Student: Which surface does this minibinder cover on its target, a transporter substrate-binding domain-containing protein from Alteromonas?

The target sequence is: MSFIPRSLLALLCLYSTLSLAEDIVWLSEWHVSENKTLTIDEQTRDLIINEMTGFSVTLQQTPSSRALMRLRDENNVCVSDRVFNNERAEYSLVSDLPQVVVPGLKFYLLDTFINKHDISPKQLSELSLPVILTRYPNMRLGTVADRSYGKVIDNVLMQENLASRLWKRSSSDMGEGIIEMLASERIDAVFEYPPLFEKVRQQKALSIGVQAISIQGIPKFGVGFVLCSRSPEGERAIAAVSKSLAKLTKQRAYLDIHLSAMPQDYREEMLTYYNQIYGTDFTLEIKKPHSVP

The starting binder is: MDEKEIKKKIKEGILEEIKEKLPDFDISEPPEFTFSFENLKDGKIKVKVLVQYEDIVPFITGIFNEGDEEITEEEIEKLIEKFKKFL

Predicted complex (target, then binder):
Amino acid sequence: MSFIPRSLLALLCLYSTLSLAEDIVWLSEWHVSENKTLTIDEQTRDLIINEMTGFSVTLQQTPSSRALMRLRDENNVCVSDRVFNNERAEYSLVSDLPQVVVPGLKFYLLDTFINKHDISPKQLSELSLPVILTRYPNMRLGTVADRSYGKVIDNVLMQENLASRLWKRSSSDMGEGIIEMLASERIDAVFEYPPLFEKVRQQKALSIGVQAISIQGIPKFGVGFVLCSRSPEGERAIAAVSKSLAKLTKQRAYLDIHLSAMPQDYREEMLTYYNQIYGTDFTLEIKKPHSVP
Amino acid sequence: MDEKEIKKKIKEGILEEIKEKLPDFDISEPPEFTFSFENLKDGKIKVKVLVQYEDIVPFITGIFNEGDEEITEEEIEKLIEKFKKFL
């Protein structure tokens, strides 16, 4: 007959009084190659996770479609920088505030094409995509196969009289290859988000003479959210995320992450939108160098 | 008031504000709405609404008492007032 000693039983009771961190899996896309430039998502995500006291957050590399499937099917998953829509609302919880404010898709057009056709980027920005494609029938517009560019662009790209003029790239490289083709002038234009475009340009040291043009019918700015599993675990996680966002979005450092990723032409508009979304009153500040006597 | 009715009243109120403030509004191209409903532990419902209209993507949040229709009407008005700040 064996007995549990009192000292061992007391140790078991001590373990039952310890506070344990809740486990959360945060799904994210990581490139296997060295990545020296962090996205707005990565930088803001890390700040949020650092504020989530009581949680043990594990980052896992996962492709976007699989990440959404795991968000739906598992109980302790969060993903970041996501569009929030009615489909996702059925299986996920959304943060109380946007995680990121991002520029909308821009029409990146080669300087060489602009110069060859004597194009005014300002006048082009007043035109819709169908008008642009009709006016410049030799323009080679690159697209990634099976990628959605949003309702407005997708509707145009599906039109049969325009579809035959598209160069489509089938790739699993997250659109990096299409930007490389733009750099080699094998295509004249692409649609892309400025932070991703700049990340690829810097990561691959590409020299690309382009203009980023906001064309008619495409939103200038958008937002991305944190989504967590629709479960008790996800409810606690998204509440902690929302609490962190309420604090972080009022700090200059959070704004500066956004501004540093912007083309300079968009920084004033980004600031206006950021202040509206988060209820802040930041201004653009030009820091003067510290004076040496 | 159930979720379907809350959605309907919020949509109608937001559309009325858009029509009033934006005279070029075309009802044949309405805004896109996305709703999130969360039950709170004190019997309240948190409602989050994303509205996508042209260059504006407002995201607003309201907290409603479940099962009290008079209070829900007042809270819907408060939520619509938050939306007006984006117009």

Tutor: It covers target strand residues V94 and F225, loop residues F84, D96 and K220, and helix residues N86 and Y273, mostly using three strands and a loop. All structures and binding changes here are computed, not measured.

Student: On the binder's first strand, T34 rests against target F84, N85 and N86, and E38 grazes target L93. After T34S and E38Q, does binding go down?

Tutor: No, predicted binding goes up, making this mutant the current lead. S34 keeps target F84 and N85, Q38 settles against L93, and binder F35 gains a backbone hydrogen bond to target N86. The strand may sit more snugly, through either mutation.

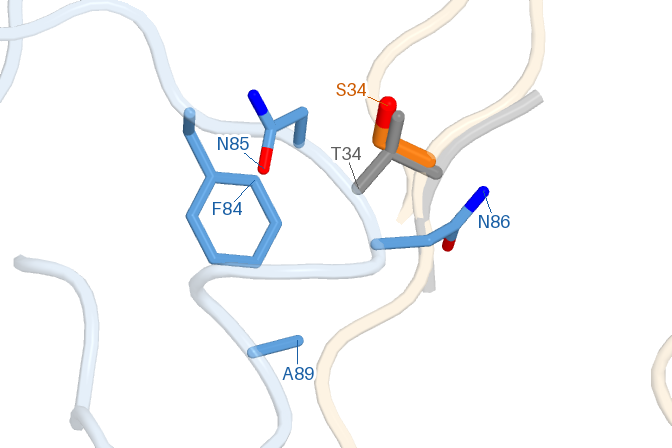
T34S beside target F84, N85 and N86, with the old side chain gray, the new one orange and target residues blue. In every panel, a dashed line is a polar contact in that particular model; some don't hold up in repeat predictions, and the text doesn't count them.

Student: Second-strand K48 forms a salt bridge with target D96 and a hydrogen bond to V94's backbone. Third-strand F59 touches target V94, D96 and F225. Does the K48P, F59L mutant hold on as well?

Tutor: No, its modelled hold is far weaker, so the lead stands. P48 merely touches target V94, while L59 meets D96, L97 and F225. Proline removes the charge and may distort the strand.

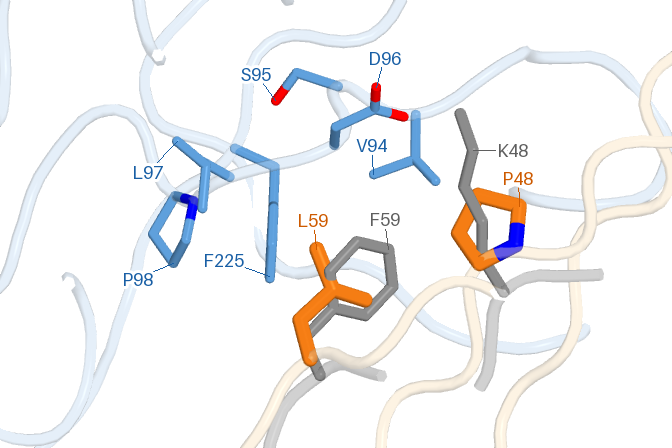
K48P and F59L near target V94, D96, L97 and F225.

Student: Third-strand V57 only brushes target F221 and V223. Where does V57I land relative to the current lead, when F59P also removes that ring from target V94, D96 and F225?

Tutor: Below it in predicted binding, so the pair is dropped. Neither new residue keeps a stable contact, and the binder shifts. Losing the ring without compensation probably hurts.

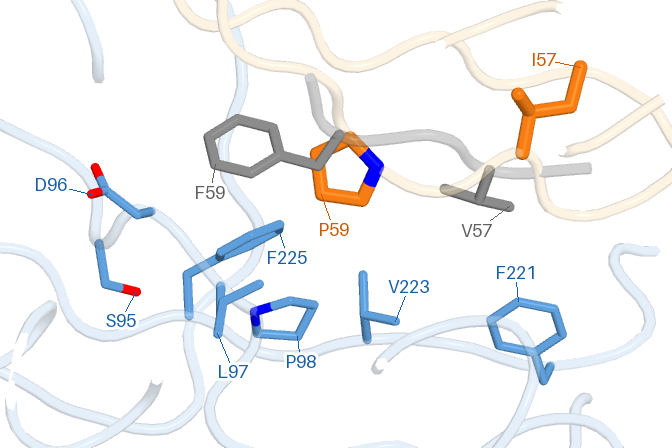
V57I and F59P near target D96, F221, V223 and F225.

Student: What's the verdict on V57I with P58A, which replaces a proline that has no lasting target contact?

Tutor: Favorable: stronger predicted binding, and a new lead. I57 lies against target G222 and V223, binder D55 hydrogen-bonds to target K220's backbone, and binder F59 adds target L97. A58 makes no stable contact, but removing proline may help its neighbors settle.

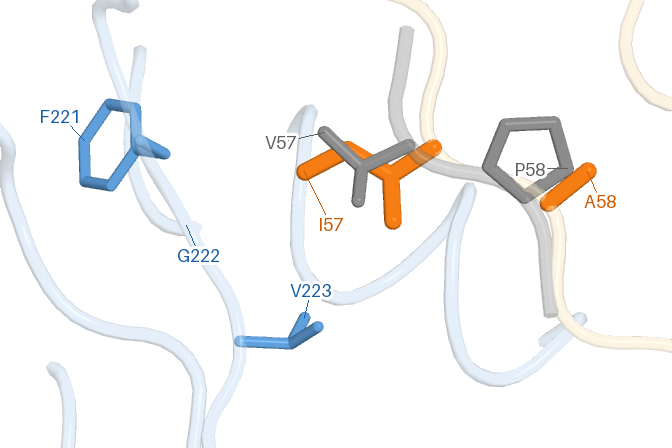
V57I and P58A near target F221, G222 and V223.

Student: Binder F35 bonds to target N86 through its backbone, and F59 now touches target V94, D96, L97 and F225. Tell me whether F35Y with F59L affects binding.

Tutor: It seems to: computed binding weakens, and neither is kept. Y35 retains the bond, but L59 touches only target D96 and F225. Leucine may fill this space less well.

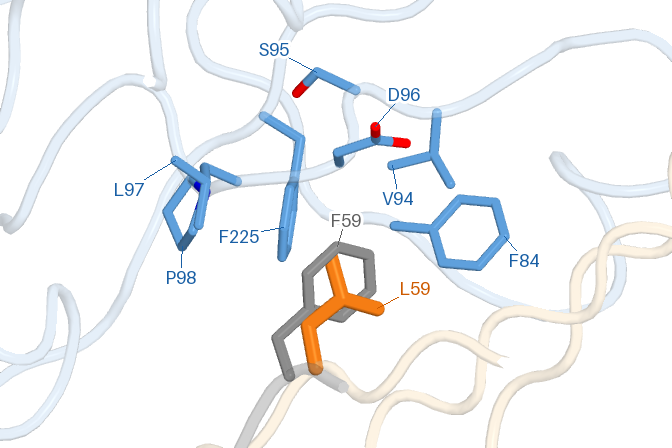
F59L near target V94, D96, L97 and F225.

Student: Should I prioritize S34A with F59P? S34 touches target F84 and N85, and F59 still lies across V94, D96, L97 and F225.

Tutor: Yes, predicted binding rises, and this becomes the current lead. A34 keeps serine's partners, while P59 meets target P98 and I277. Binder S36 gains target V94, I57 gains target F221, and D55 trades its hydrogen bond to target K220's backbone for one to Y273. Since F59P appears earlier in a weaker mutant, context seems to matter, perhaps because it now follows alanine instead of another proline.

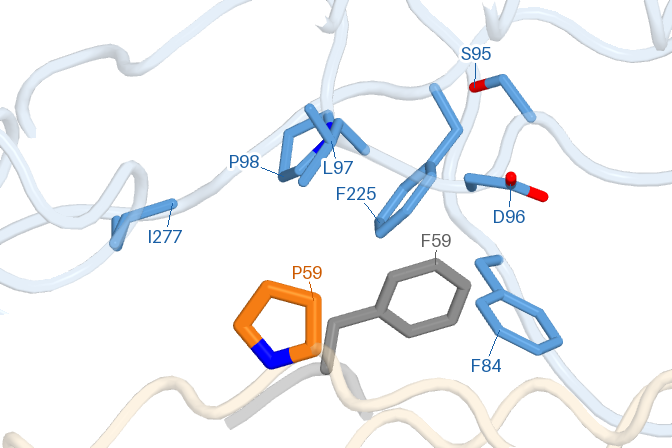
F59P near target D96, P98, F225 and I277.

Student: Binder loop residue D55 now pairs with target K220's charge and bonds to Y273, while K48 holds target V94 and D96. After K48Y and D55L, does binding go down?

Tutor: Yes, predicted binding falls sharply, and the lead stays. Y48 touches target F84, V94 and F225, and L55 touches P219. Nonpolar contact apparently cannot replace the lost salt bridges and hydrogen bonds.

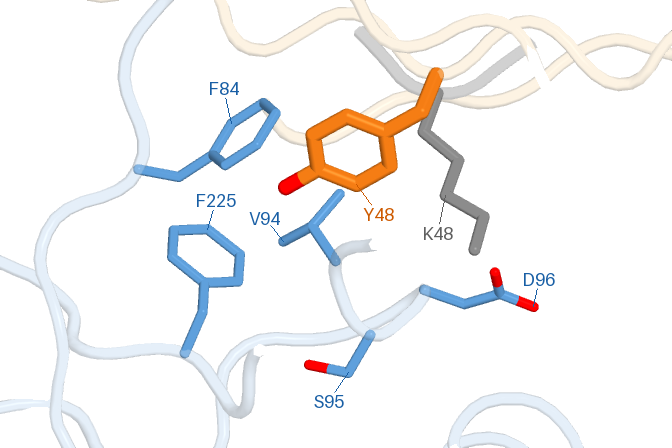
K48Y near target F84, V94, D96 and F225.

Student: Second-strand K46 also pairs with target D96. Does the binder hold on as well with K46R, plus D55Q at the contact with target K220 and Y273?

Tutor: No, it is expected to hold far less well, so both are discarded. R46 preserves the salt bridge, but Q55 moves to bond with the target backbone at S214, I215 and K220. Binder I57 loses target F221 and V223, and F37 loses its backbone bond to target R230. Removing the loop's negative charge may let it slip.

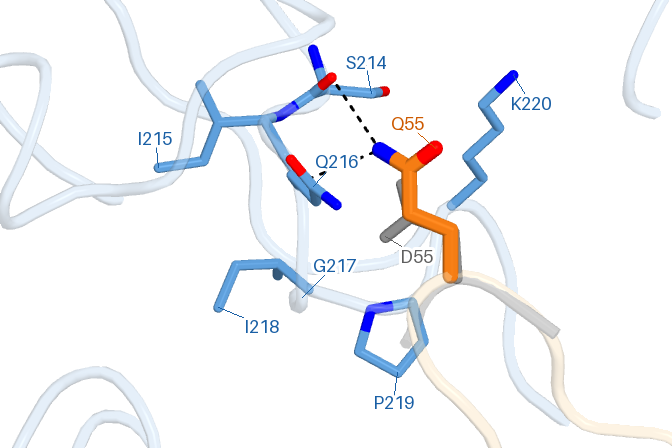
D55Q near target S214, I215, Q216 and K220, with the old binder laid onto the new pose.

Student: A34 touches target F84 and N85, and third-strand T61 skims target D96. Where does A34S with T61V land?

Tutor: On par in predicted binding, so the lead is unchanged. S34 adds a hydrogen bond to target F84's backbone, and V61 rests against D96, without evident benefit.

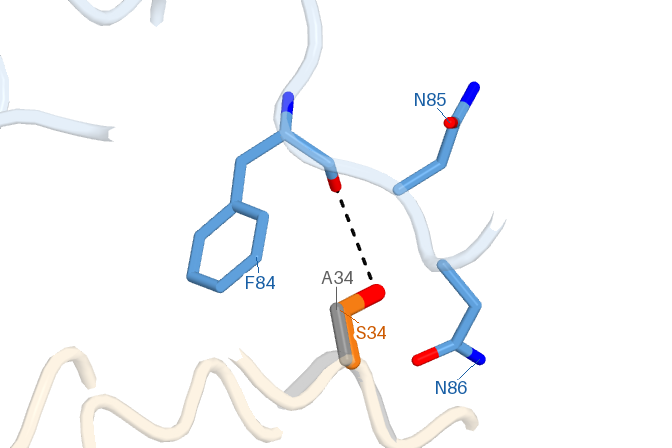
A34S near target F84, N85 and N86.

Student: What's the verdict on F35V with T61S, given F35's backbone bond to target N86 and T61's faint contact with target D96?

Tutor: Indifferent: no real predicted change, and neither is carried forward. V35 keeps the bond, which plausibly needs no ring, and S61 has no persistent contact.

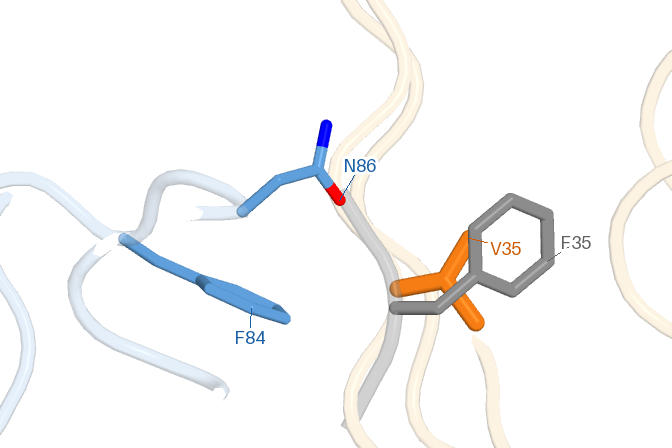
F35V near target F84 and N86.

Student: First-strand F37 bonds through its backbone to target R230, and D55 holds target K220 and Y273. Tell me whether F37Q with D55E matters.

Tutor: It seems to: modelled binding weakens, so the lead remains. Q37 keeps its bond, but E55 turns to target G217, and binder I57 loses target F221 and I277. Glutamate keeps the charge but may be too long, though F37Q could contribute.

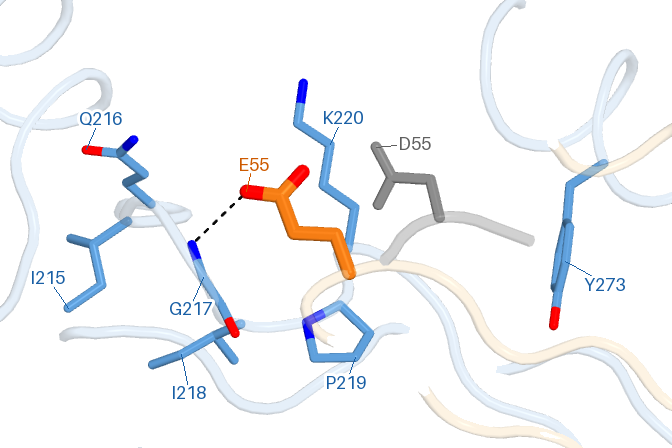
D55E near target G217, K220 and Y273.

Student: Should I prioritize K48M with I57Y? K48 holds target V94 and D96, and I57 nestles among target F221, V223, Y273 and I277.

Tutor: No, set it aside; predicted binding drops steeply. M48 touches target F84, V94 and F225 without a salt bridge, Y57 reaches only G222 and V223, and binder D55 loses its bond to target Y273. Lost charge and excess bulk are both plausible causes.

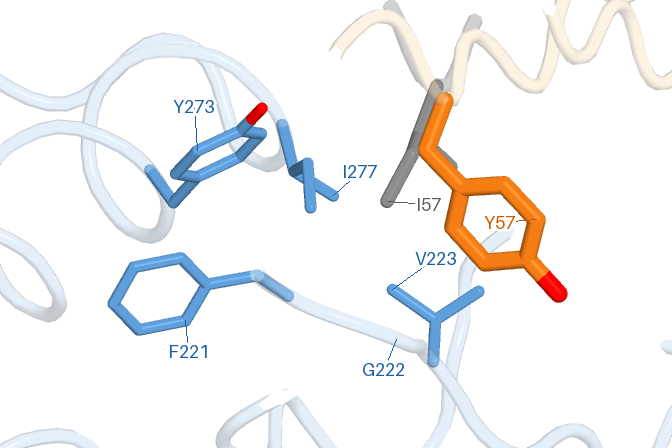
I57Y near target F221, V223, Y273 and I277.

Student: First-strand S36 touches target F84 and V94. After S36I, with I57N in that cluster around target V223, does binding go down?

Tutor: Yes, computed binding goes far down, leaving the lead in place. I36 adds target A89 and L93, but N57 makes only a backbone bond to Y273. Binder F37 and D55 lose hydrogen bonds, and Q38 leaves target L93. Asparagine probably suits the hydrophobic cluster poorly, and I36 may displace its own strand.

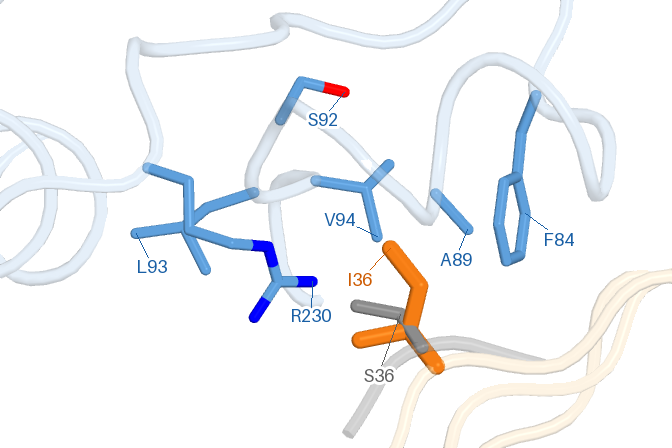
S36I near target F84, A89, L93 and V94.

Student: A34 touches target F84 and N85, and P59 touches target P98 and I277. Does the A34I, P59F mutant hold on as well?

Tutor: No, its predicted hold is much weaker, and it is dropped. I34 adds target N86, and F59 regains V94, D96 and F225, but the hydrogen bonds from binder F35 to target N86 and binder D55 to target Y273 disappear. Either larger side chain may unseat the binder.

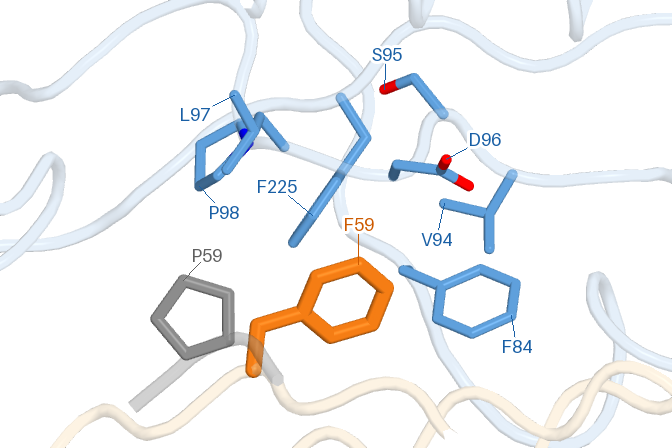
P59F near target V94, D96, P98 and F225.

Student: Which design is best overall?

Tutor: The current lead, carrying T34A, E38Q, V57I, P58A and F59P relative to the start. It is predicted to bind far better, with a confidently modelled interface.

Its sequence is: MDEKEIKKKIKEGILEEIKEKLPDFDISEPPEFAFSFQNLKDGKIKVKVLVQYEDIIAPITGIFNEGDEEITEEEIEKLIEKFKKFL

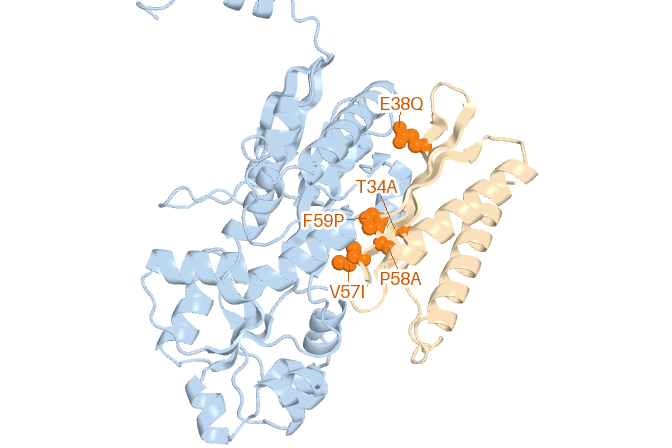
The final complex, with the target pale blue, the binder pale orange and side chains that differ from the start as orange spheres.

Student: What does this target want from a binder?

Tutor: The predictions favor hydrophobic packing flanked by matched charges. Binder I57 fills the cluster of target F221, V223, Y273 and I277, and L50, never varied, covers target F84, V223 and F225. Binder K46 and K48 pair with target D96, while the short, acidic D55 reaches target K220 and Y273.

They also favor small side chains at binder positions 34 and 36, alongside Q38, on a strand whose backbone bonds to target N86 and R230. Binder P59 is favored in the company of A34, I57 and A58. They argue against uncharged replacements at 48 or 55, glutamate at 55, tyrosine or asparagine at 57, and leucine at 59. Because the mutations come in pairs, each single-position preference remains an inference.